# Binding along a strand of a monooxygenase reductase

The surface covered by this 82-residue minibinder consists of an exposed β-strand, a short stretch of helix and a neighbouring patch where another strand meets a loop. It belongs to the reductase component of 4-hydroxyphenylacetate 3-monooxygenase from Roseobacteraceae.

Target sequence: MVTIDTFRAALAELAAGVNIVTTQLDGERRGITATAVTSVCAEPATILACTNMNTGTYAMIRDAGVFAVNILGGDDRAVAETFAGRGGVTGDARFETGHWRHGDALGLPVLAGATSLECEVAEIVTSGTHAVIFGHVKGASIQGIAPLVYHAGGFRGLTDMKLAS

Starting binder: GVEDAEFEVPEENLRKPFRAARDAMAEKVGDEIRRIKFLKRKDGENFAHEFLVTLASGKKYHVKVFKRDGRAFVHIERIPDN

Modelled complex:
């Protein structure tokens, strides 16, 4: 088994888009910053998100059976930091950062100006401290903005590569 | 353990079928859940949500959360090993 330090160092090399995974239940909202989000297949339209089971966001997703993925743009760093716990902000208070609306498909919290996917939970598989949550995408809002990226322990923007001319 | 059981639950459980299935399994069976997968989802007057639940032991159950005559029920059925 690889050491935890070697594992974390290796995964720091994996560039990842930065997302906010959100949900709501009984008038309350929860959300958490996540990089462990990916497509699974197109038919049916399926994504997954990996979340720590010890979070309020996971507990609410499990109970509500729905979640949204908000794909952050390069200008959304403050949202990413708040939903990662910067400043000790928890629960519904996190949504005071960013402009949130109700998504058209499931009424979930979605970030205005970000591409979003609203999902029904299809399957939850537990592994160690985390759950892998599979979602069937019921609706999407597409914004076409340059993404916020996490790489080597830091938030990055995305720029076009210039080839030698 | 439980091989086949059906029982009434609070009507509010119909709003949270994943939780209803998990709670029913914890109460009637009690073993750690490894996996919950939706198999089928019907809403409205013919409300019925069906799940495949796999325990850490590898035992599998079919769980149905459903409405009948305006009341909410859960049905748990053990899926036999090969």

The target's exposed strand runs from E120 to T126, mixing the acidic E120 and E123 with the nonpolar V121, A122, I124 and V125. Its helix contributes R62 and D63, while L25 and D26 complete the site. The binder pairs its second strand with the exposed strand and rests its second helix alongside.

Every structure and effect reported here comes from computational prediction, not measurement. Each variant is built on, and compared with, the best binder so far, called the working design. Replacements are always in the binder.

## 1. R41Y

R41, on the binder's pairing strand, forms a salt bridge with the target's E120 and a hydrogen bond to the backbone of V121. With R41Y, the binder ends up with worse predicted binding. No reliable bound arrangement emerges, so the tyrosine's contacts are unknown, but losing the positive charge opposite E120 is a plausible cause. R41 stays.

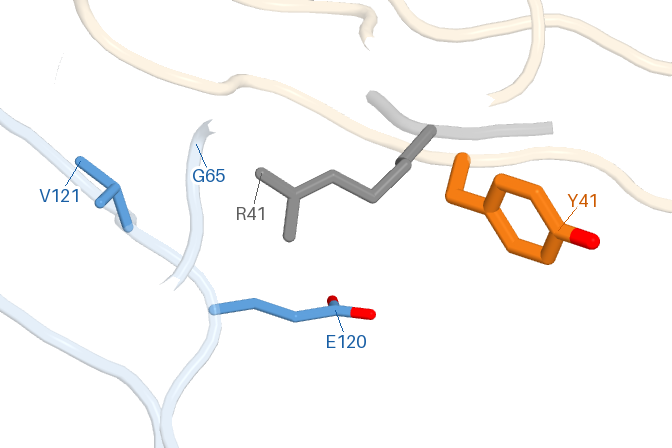
R41Y beside target residues G65, E120 and V121, with the old side chain in gray, the new one in orange and the target's residues in blue. In every panel, a dashed line is a polar contact in that particular model; some don't hold up in repeat predictions, and the text doesn't count them.

## 2. K37R + H75R

K37, on the pairing strand, lies against the target's E123, while H75, on the fifth strand, makes no lasting target contact. Predicted binding strength for this variant seems level with the working design. R37 still rests on E123 and R75 stays out of the interface, suggesting that either long, positive side chain suits position 37. Neither replacement is kept.

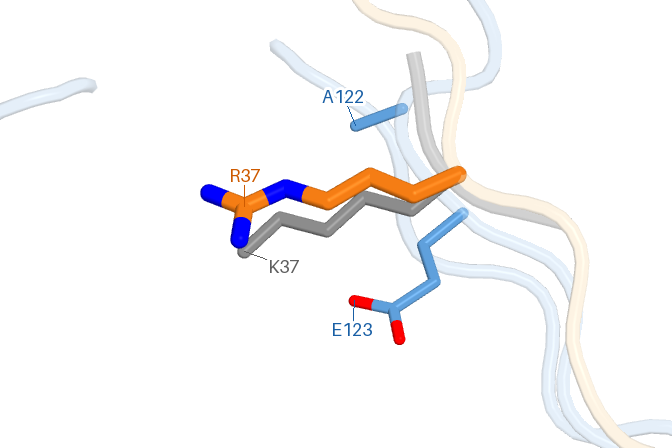
K37R beside the target's A122 and E123.

## 3. R35M + I36H

On the same strand, R35 lies across the target's E123 and V125 and forms a salt bridge with E123. I36 pairs its backbone with the target's I124. The binder bearing R35M + I36H is predicted to perform like the working design.

M35 keeps the packing without the salt bridge, and H36 keeps the backbone bond while leaning on I124. The charge at 35 may be dispensable, although the two changes could offset each other. The working design is unchanged.

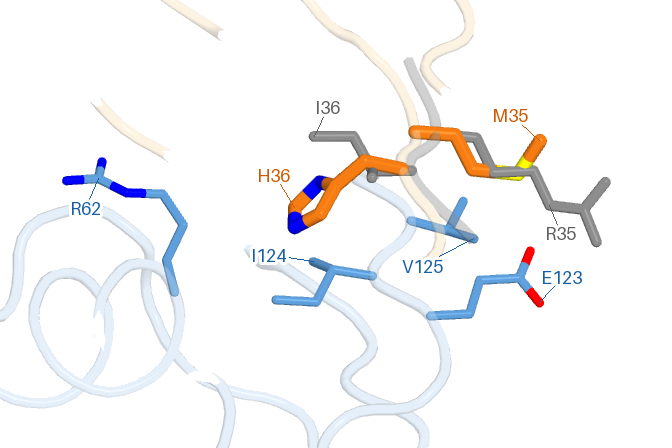
R35M + I36H with the target's R62, E123, I124 and V125.

## 4. F38L

F38 touches the target's V121 and A122, and its backbone hydrogen-bonds to that of A122. Once F38L is made, the binder is expected to grip the target more tightly than the working design does.

L38 preserves the backbone bond but gives up the packing, and the binder's R41 loses its hydrogen bond to V121. These contacts do not explain the gain, though a smaller side chain may let the strands settle together more easily. F38L joins the working design.

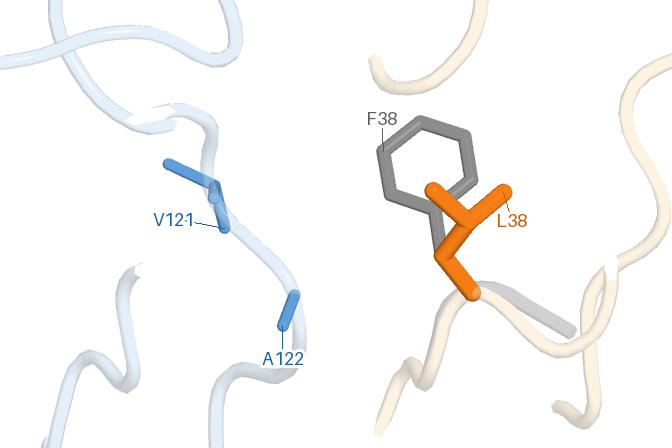
F38L next to the target's V121 and A122.

## 5. I36G

I36 sits within the pairing strand, bonded backbone to backbone with the target's I124. As for I36G, the binder ends up binding far worse in the prediction, and it cannot be placed on the target with confidence. Glycine can make the same backbone bond, but its flexibility probably destabilizes the strand that presents it. I36 stays.

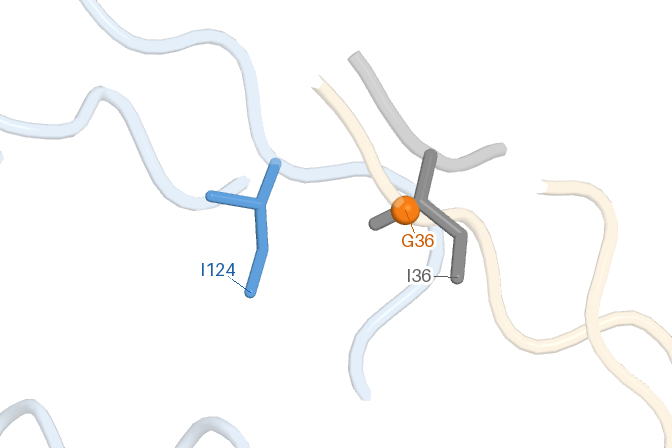
I36G opposite the target's I124.

## 6. R22Q + R34V

R22, on the binder's second helix, presses against the target's R62, bringing like charges together. R34, on the pairing strand, hydrogen-bonds through its backbone to the target's T126. Computed binding strength for this variant is far higher than for the working design.

Q22 now hydrogen-bonds to R62, and V34 maintains the backbone pairing with T126. Glutamine probably relieves repulsion, while β-branched valine favors a strand conformation. Their contributions cannot be separated, and both are carried forward.

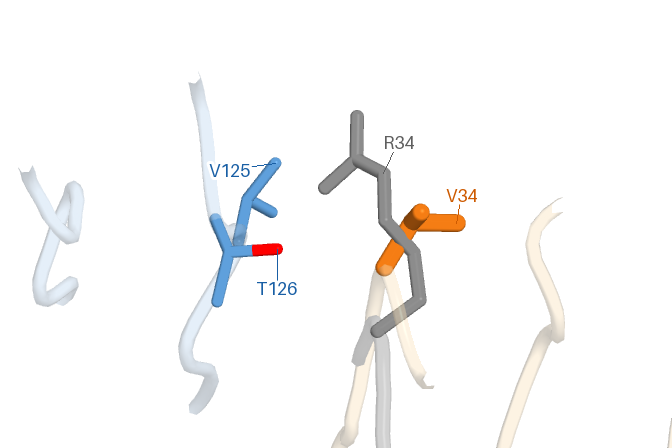
R34V beside the target's V125 and T126.

## 7. N13S + I36G

N13, in the binder's first helix, has no stable contact with the target. I36 now both packs against the target's I124 and pairs with its backbone. The binder bearing N13S + I36G is predicted to underperform the working design.

S13 remains uninvolved, while G36 holds the backbone bond but loses the packing. Given variant 5, glycine is the likelier cause. Both replacements are dropped.

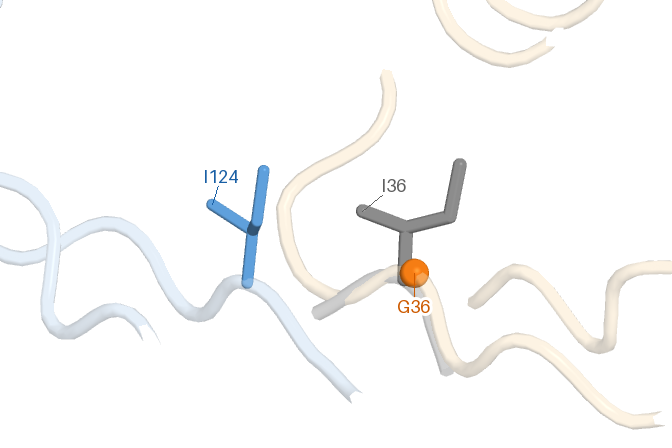
I36G and the target's I124.

## 8. R15N + K16M

R15, in the first helix, forms a salt bridge with the target's D26, and K16, in the following loop, rests on the target's D63. Once these replacements are made, the modelled grip is looser than the working design's.

N15 only grazes D63, and M16 still lies against it. The binder's R19 and Q22 also lose contacts with the target's R62. Removing two positive charges near acidic residues may be responsible, though neither replacement is tested alone. Neither is kept.

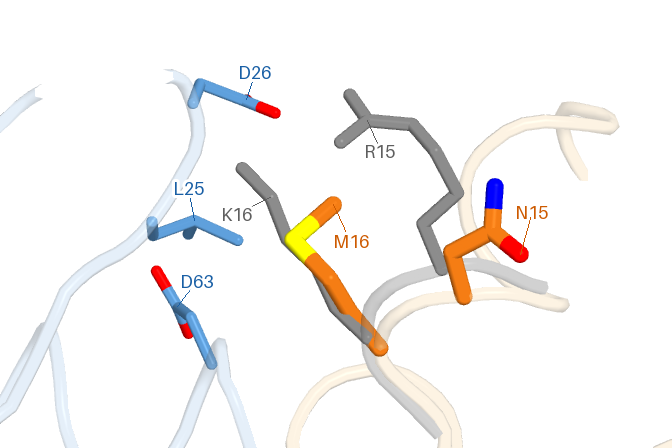
R15N + K16M near the target's L25, D26 and D63.

## 9. R19K + R41H

R19, on the second helix, lies against the target's R62 and D63, close to the like charge of the first and salt-bridged to the second. R41 bridges to the target's E120. With R19K + R41H, the binder ends up with far worse predicted binding.

K19 touches only R62, H41 scarcely reaches E120, and the binder's Q22 loses its hydrogen bond to R62. Losing both salt bridges probably accounts for much of the drop. The working design stands.

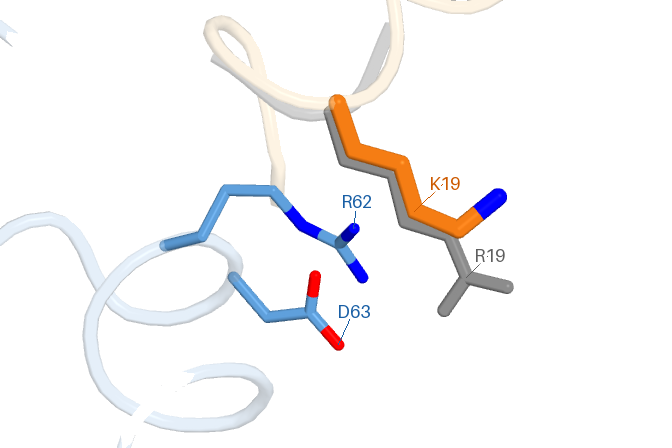
R19K beside the target's R62 and D63.

## 10. I36L

I36 meets the target's I124 through both side chain and backbone. Modelled binding strength for the I36L variant seems level with the working design. L36 retains only the backbone bond, so the packing appears optional. This supports the idea that glycine's problem is flexibility more than a missing contact. I36 is retained.

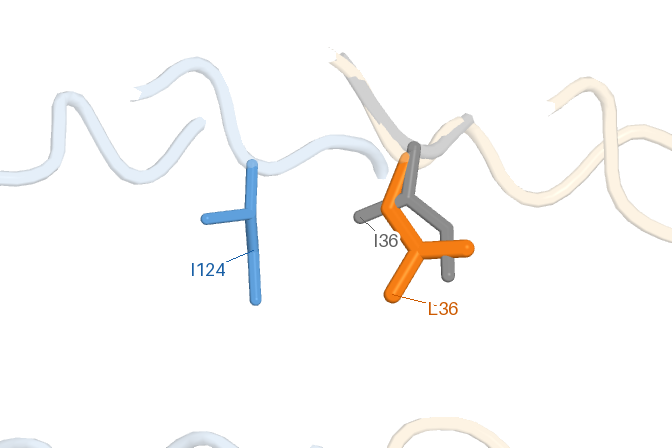
I36L opposite the target's I124.

## 11. R15H + I33T

R15 pairs its charge with the target's D26. I33, in the loop before the pairing strand, hydrogen-bonds through its backbone to the target's T126. The binder bearing both replacements is computed to perform like the working design.

H15 just brushes the target's D63, and T33 hardly meets T126. Neither original interaction seems essential, so losing the D26 salt bridge is unlikely to explain variant 8 by itself. Nothing is carried forward.

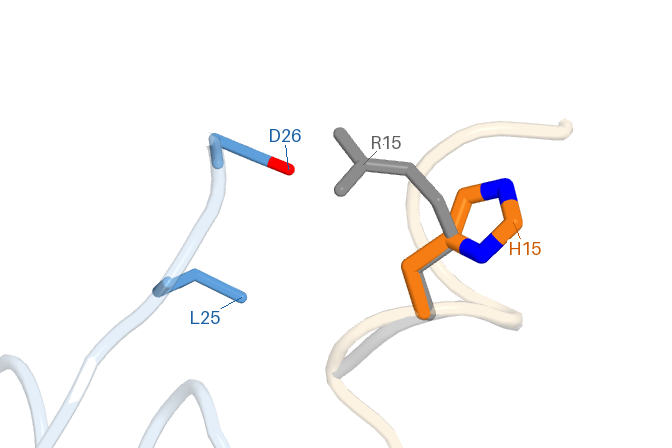
R15H near the target's L25 and D26.

## 12. K16Y + R19W

K16 and R19 both contact the target's D63, with R19 supplying a salt bridge and also touching R62. Once both become aromatic, the binder is expected to grip far more loosely than the working design does.

Y16 lies against the target's L25 and D26 and hydrogen-bonds to D26. W19 rests on D63 without a salt bridge, and the binder's F18 loses contact with the target's I124. The new contacts apparently cannot make up for the lost charges and shifted packing. The variant is set aside.

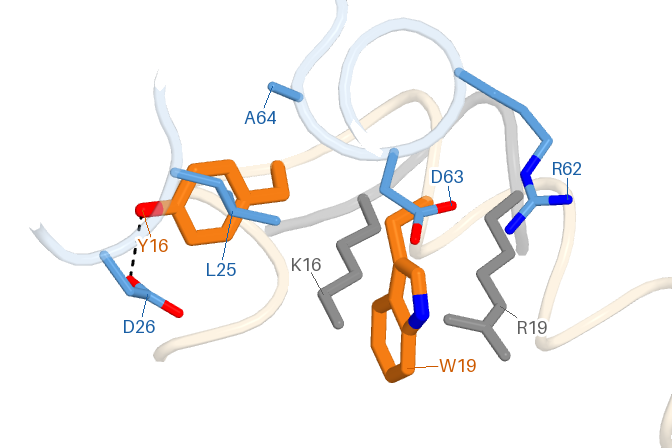
K16Y + R19W with the target's L25, D26, R62, D63 and A64.

## 13. R15G + R35Y

R15 and R35 form salt bridges with the target's D26 and E123 respectively, and R35 also touches V125. Predicted binding strength for this variant is far lower than for the working design.

G15 only skims the target's L25, Y35 keeps the packing and hydrogen-bonds to E123, and the binder's F18 again loses I124. Each salt bridge has been given up before without an evident cost, so the trouble may be their combined loss, glycine in a helix or tyrosine's bulk. Both arginines stay.

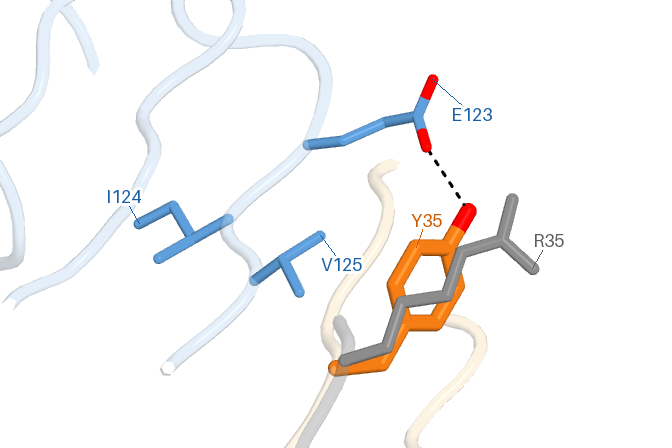
R35Y beside the target's E123, I124 and V125.

## 14. K37N

K37 lies along the target's E123. As for K37N, the binder ends up binding far worse in the prediction. N37 still touches E123 and even adds a hydrogen bond, so the contacts do not explain the result. Since arginine is tolerated here, the cause may be the lost positive charge or asparagine's low preference for strands. K37 stays.

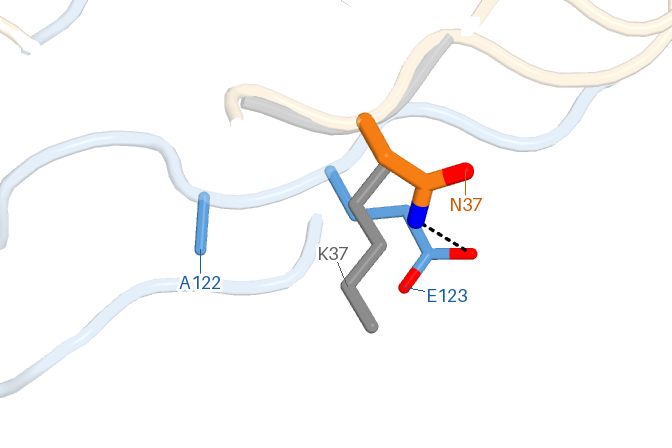
K37N beside the target's A122 and E123.

## 15. F18E + I33S

F18 reaches from the second helix to the target's R62, V121 and I124, while I33's backbone bonds to T126. The binder bearing F18E + I33S is predicted to underperform the working design by a wide margin.

No dependable bound structure results. Putting a charge against nonpolar V121 and I124 is the likelier problem, especially as position 33 tolerates threonine, but serine may contribute. Neither replacement is kept.

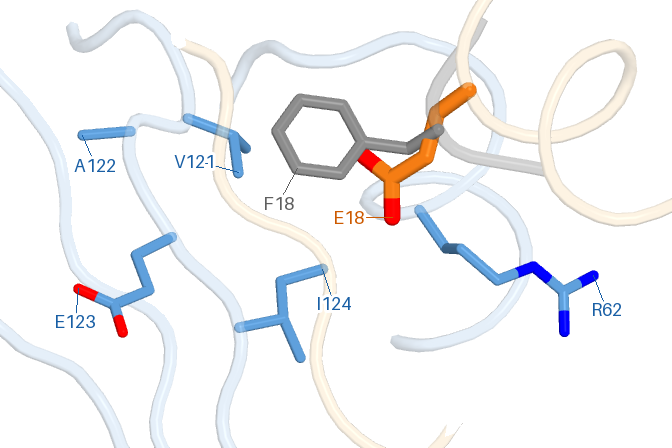
F18E with the target's R62 and V121 through I124.

## 16. I33A + R41K

I33 and R41 flank the paired stretch, with a backbone hydrogen bond to the target's T126 and a salt bridge to its E120 respectively. Once I33A + R41K is made, the predicted grip is tighter than the working design's.

A33 makes only glancing contact with T126, and K41 preserves the salt bridge. No new contact explains the gain, and neither replacement can take sole credit. Both enter the working design.

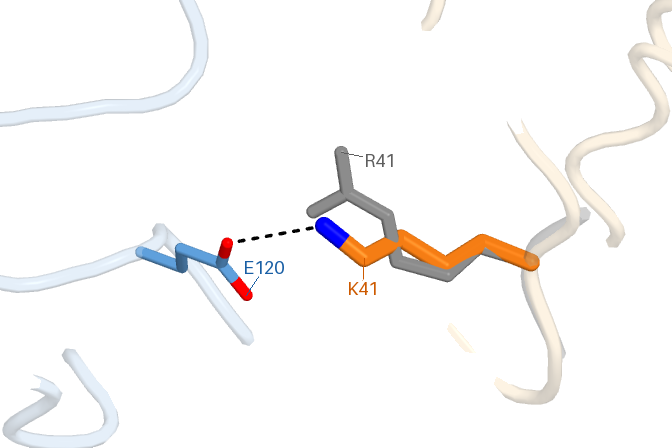
R41K opposite the target's E120.

## 17. V34Y

V34 hydrogen-bonds through its backbone to the target's T126. Computed binding strength for the V34Y variant seems lower than for the working design. Y34 keeps that bonding and adds packing against the target's V125, so the contacts offer no clear reason. Compact valine may simply fit this end of the strand better, and it stays.

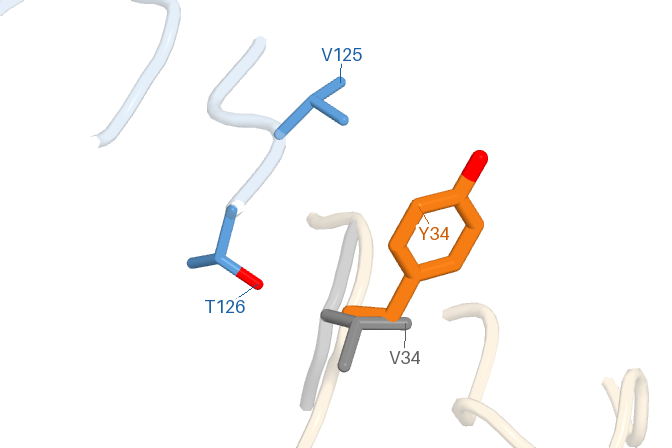
V34Y beside the target's V125 and T126.

## What this target wants from a binder

The best design overall is variant 16, carrying R22Q + I33A + R34V + F38L + R41K. Its predicted binding is far better than that of the starting binder, and its interface is modelled with confidence.

Final binder: GVEDAEFEVPEENLRKPFRAAQDAMAEKVGDEAVRIKLLKKKDGENFAHEFLVTLASGKKYHVKVFKRDGRAFVHIERIPDN

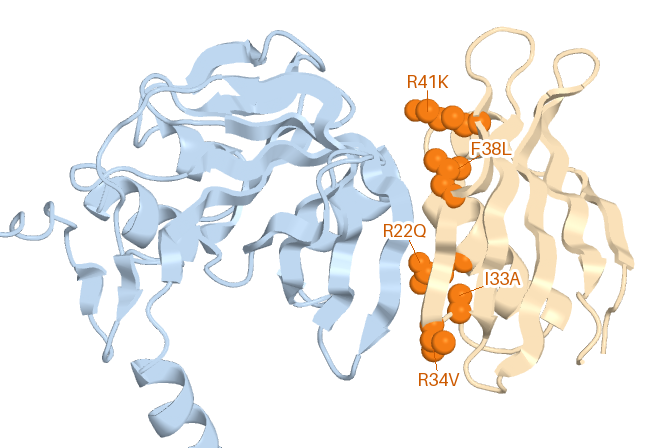
The whole final complex, with the target in pale blue, the binder in pale orange and side chains that differ from the start as orange spheres.

The predictions favor a well-formed strand whose backbone at binder positions 34, 36 and 38 pairs with the target's T126, I124 and A122. Moderately sized aliphatic side chains suit it: valine at 34, isoleucine or leucine at 36, and leucine at 38. Long, positive side chains are favored at 37 and 41, facing the target's E123 and E120. Position 35 lies across E123 and V125, where arginine serves and methionine appears tolerable.

On the binder's second helix, the favored combination is phenylalanine at 18 against the target's V121 and I124, arginine at 19 for D63, and neutral glutamine at 22 near R62. These preferences all rest on paired replacements, so they are less certain. The salt bridge from position 15 to the target's D26 seems optional.

The predictions argue against glycine at 36, asparagine at 37 and tyrosine at 34 or 41. More tentatively, they discourage a negative charge at 18 and the removal of several positive charges at once. Extra contacts alone are a poor guide on this surface, where strand stability and matching charges appear to matter more.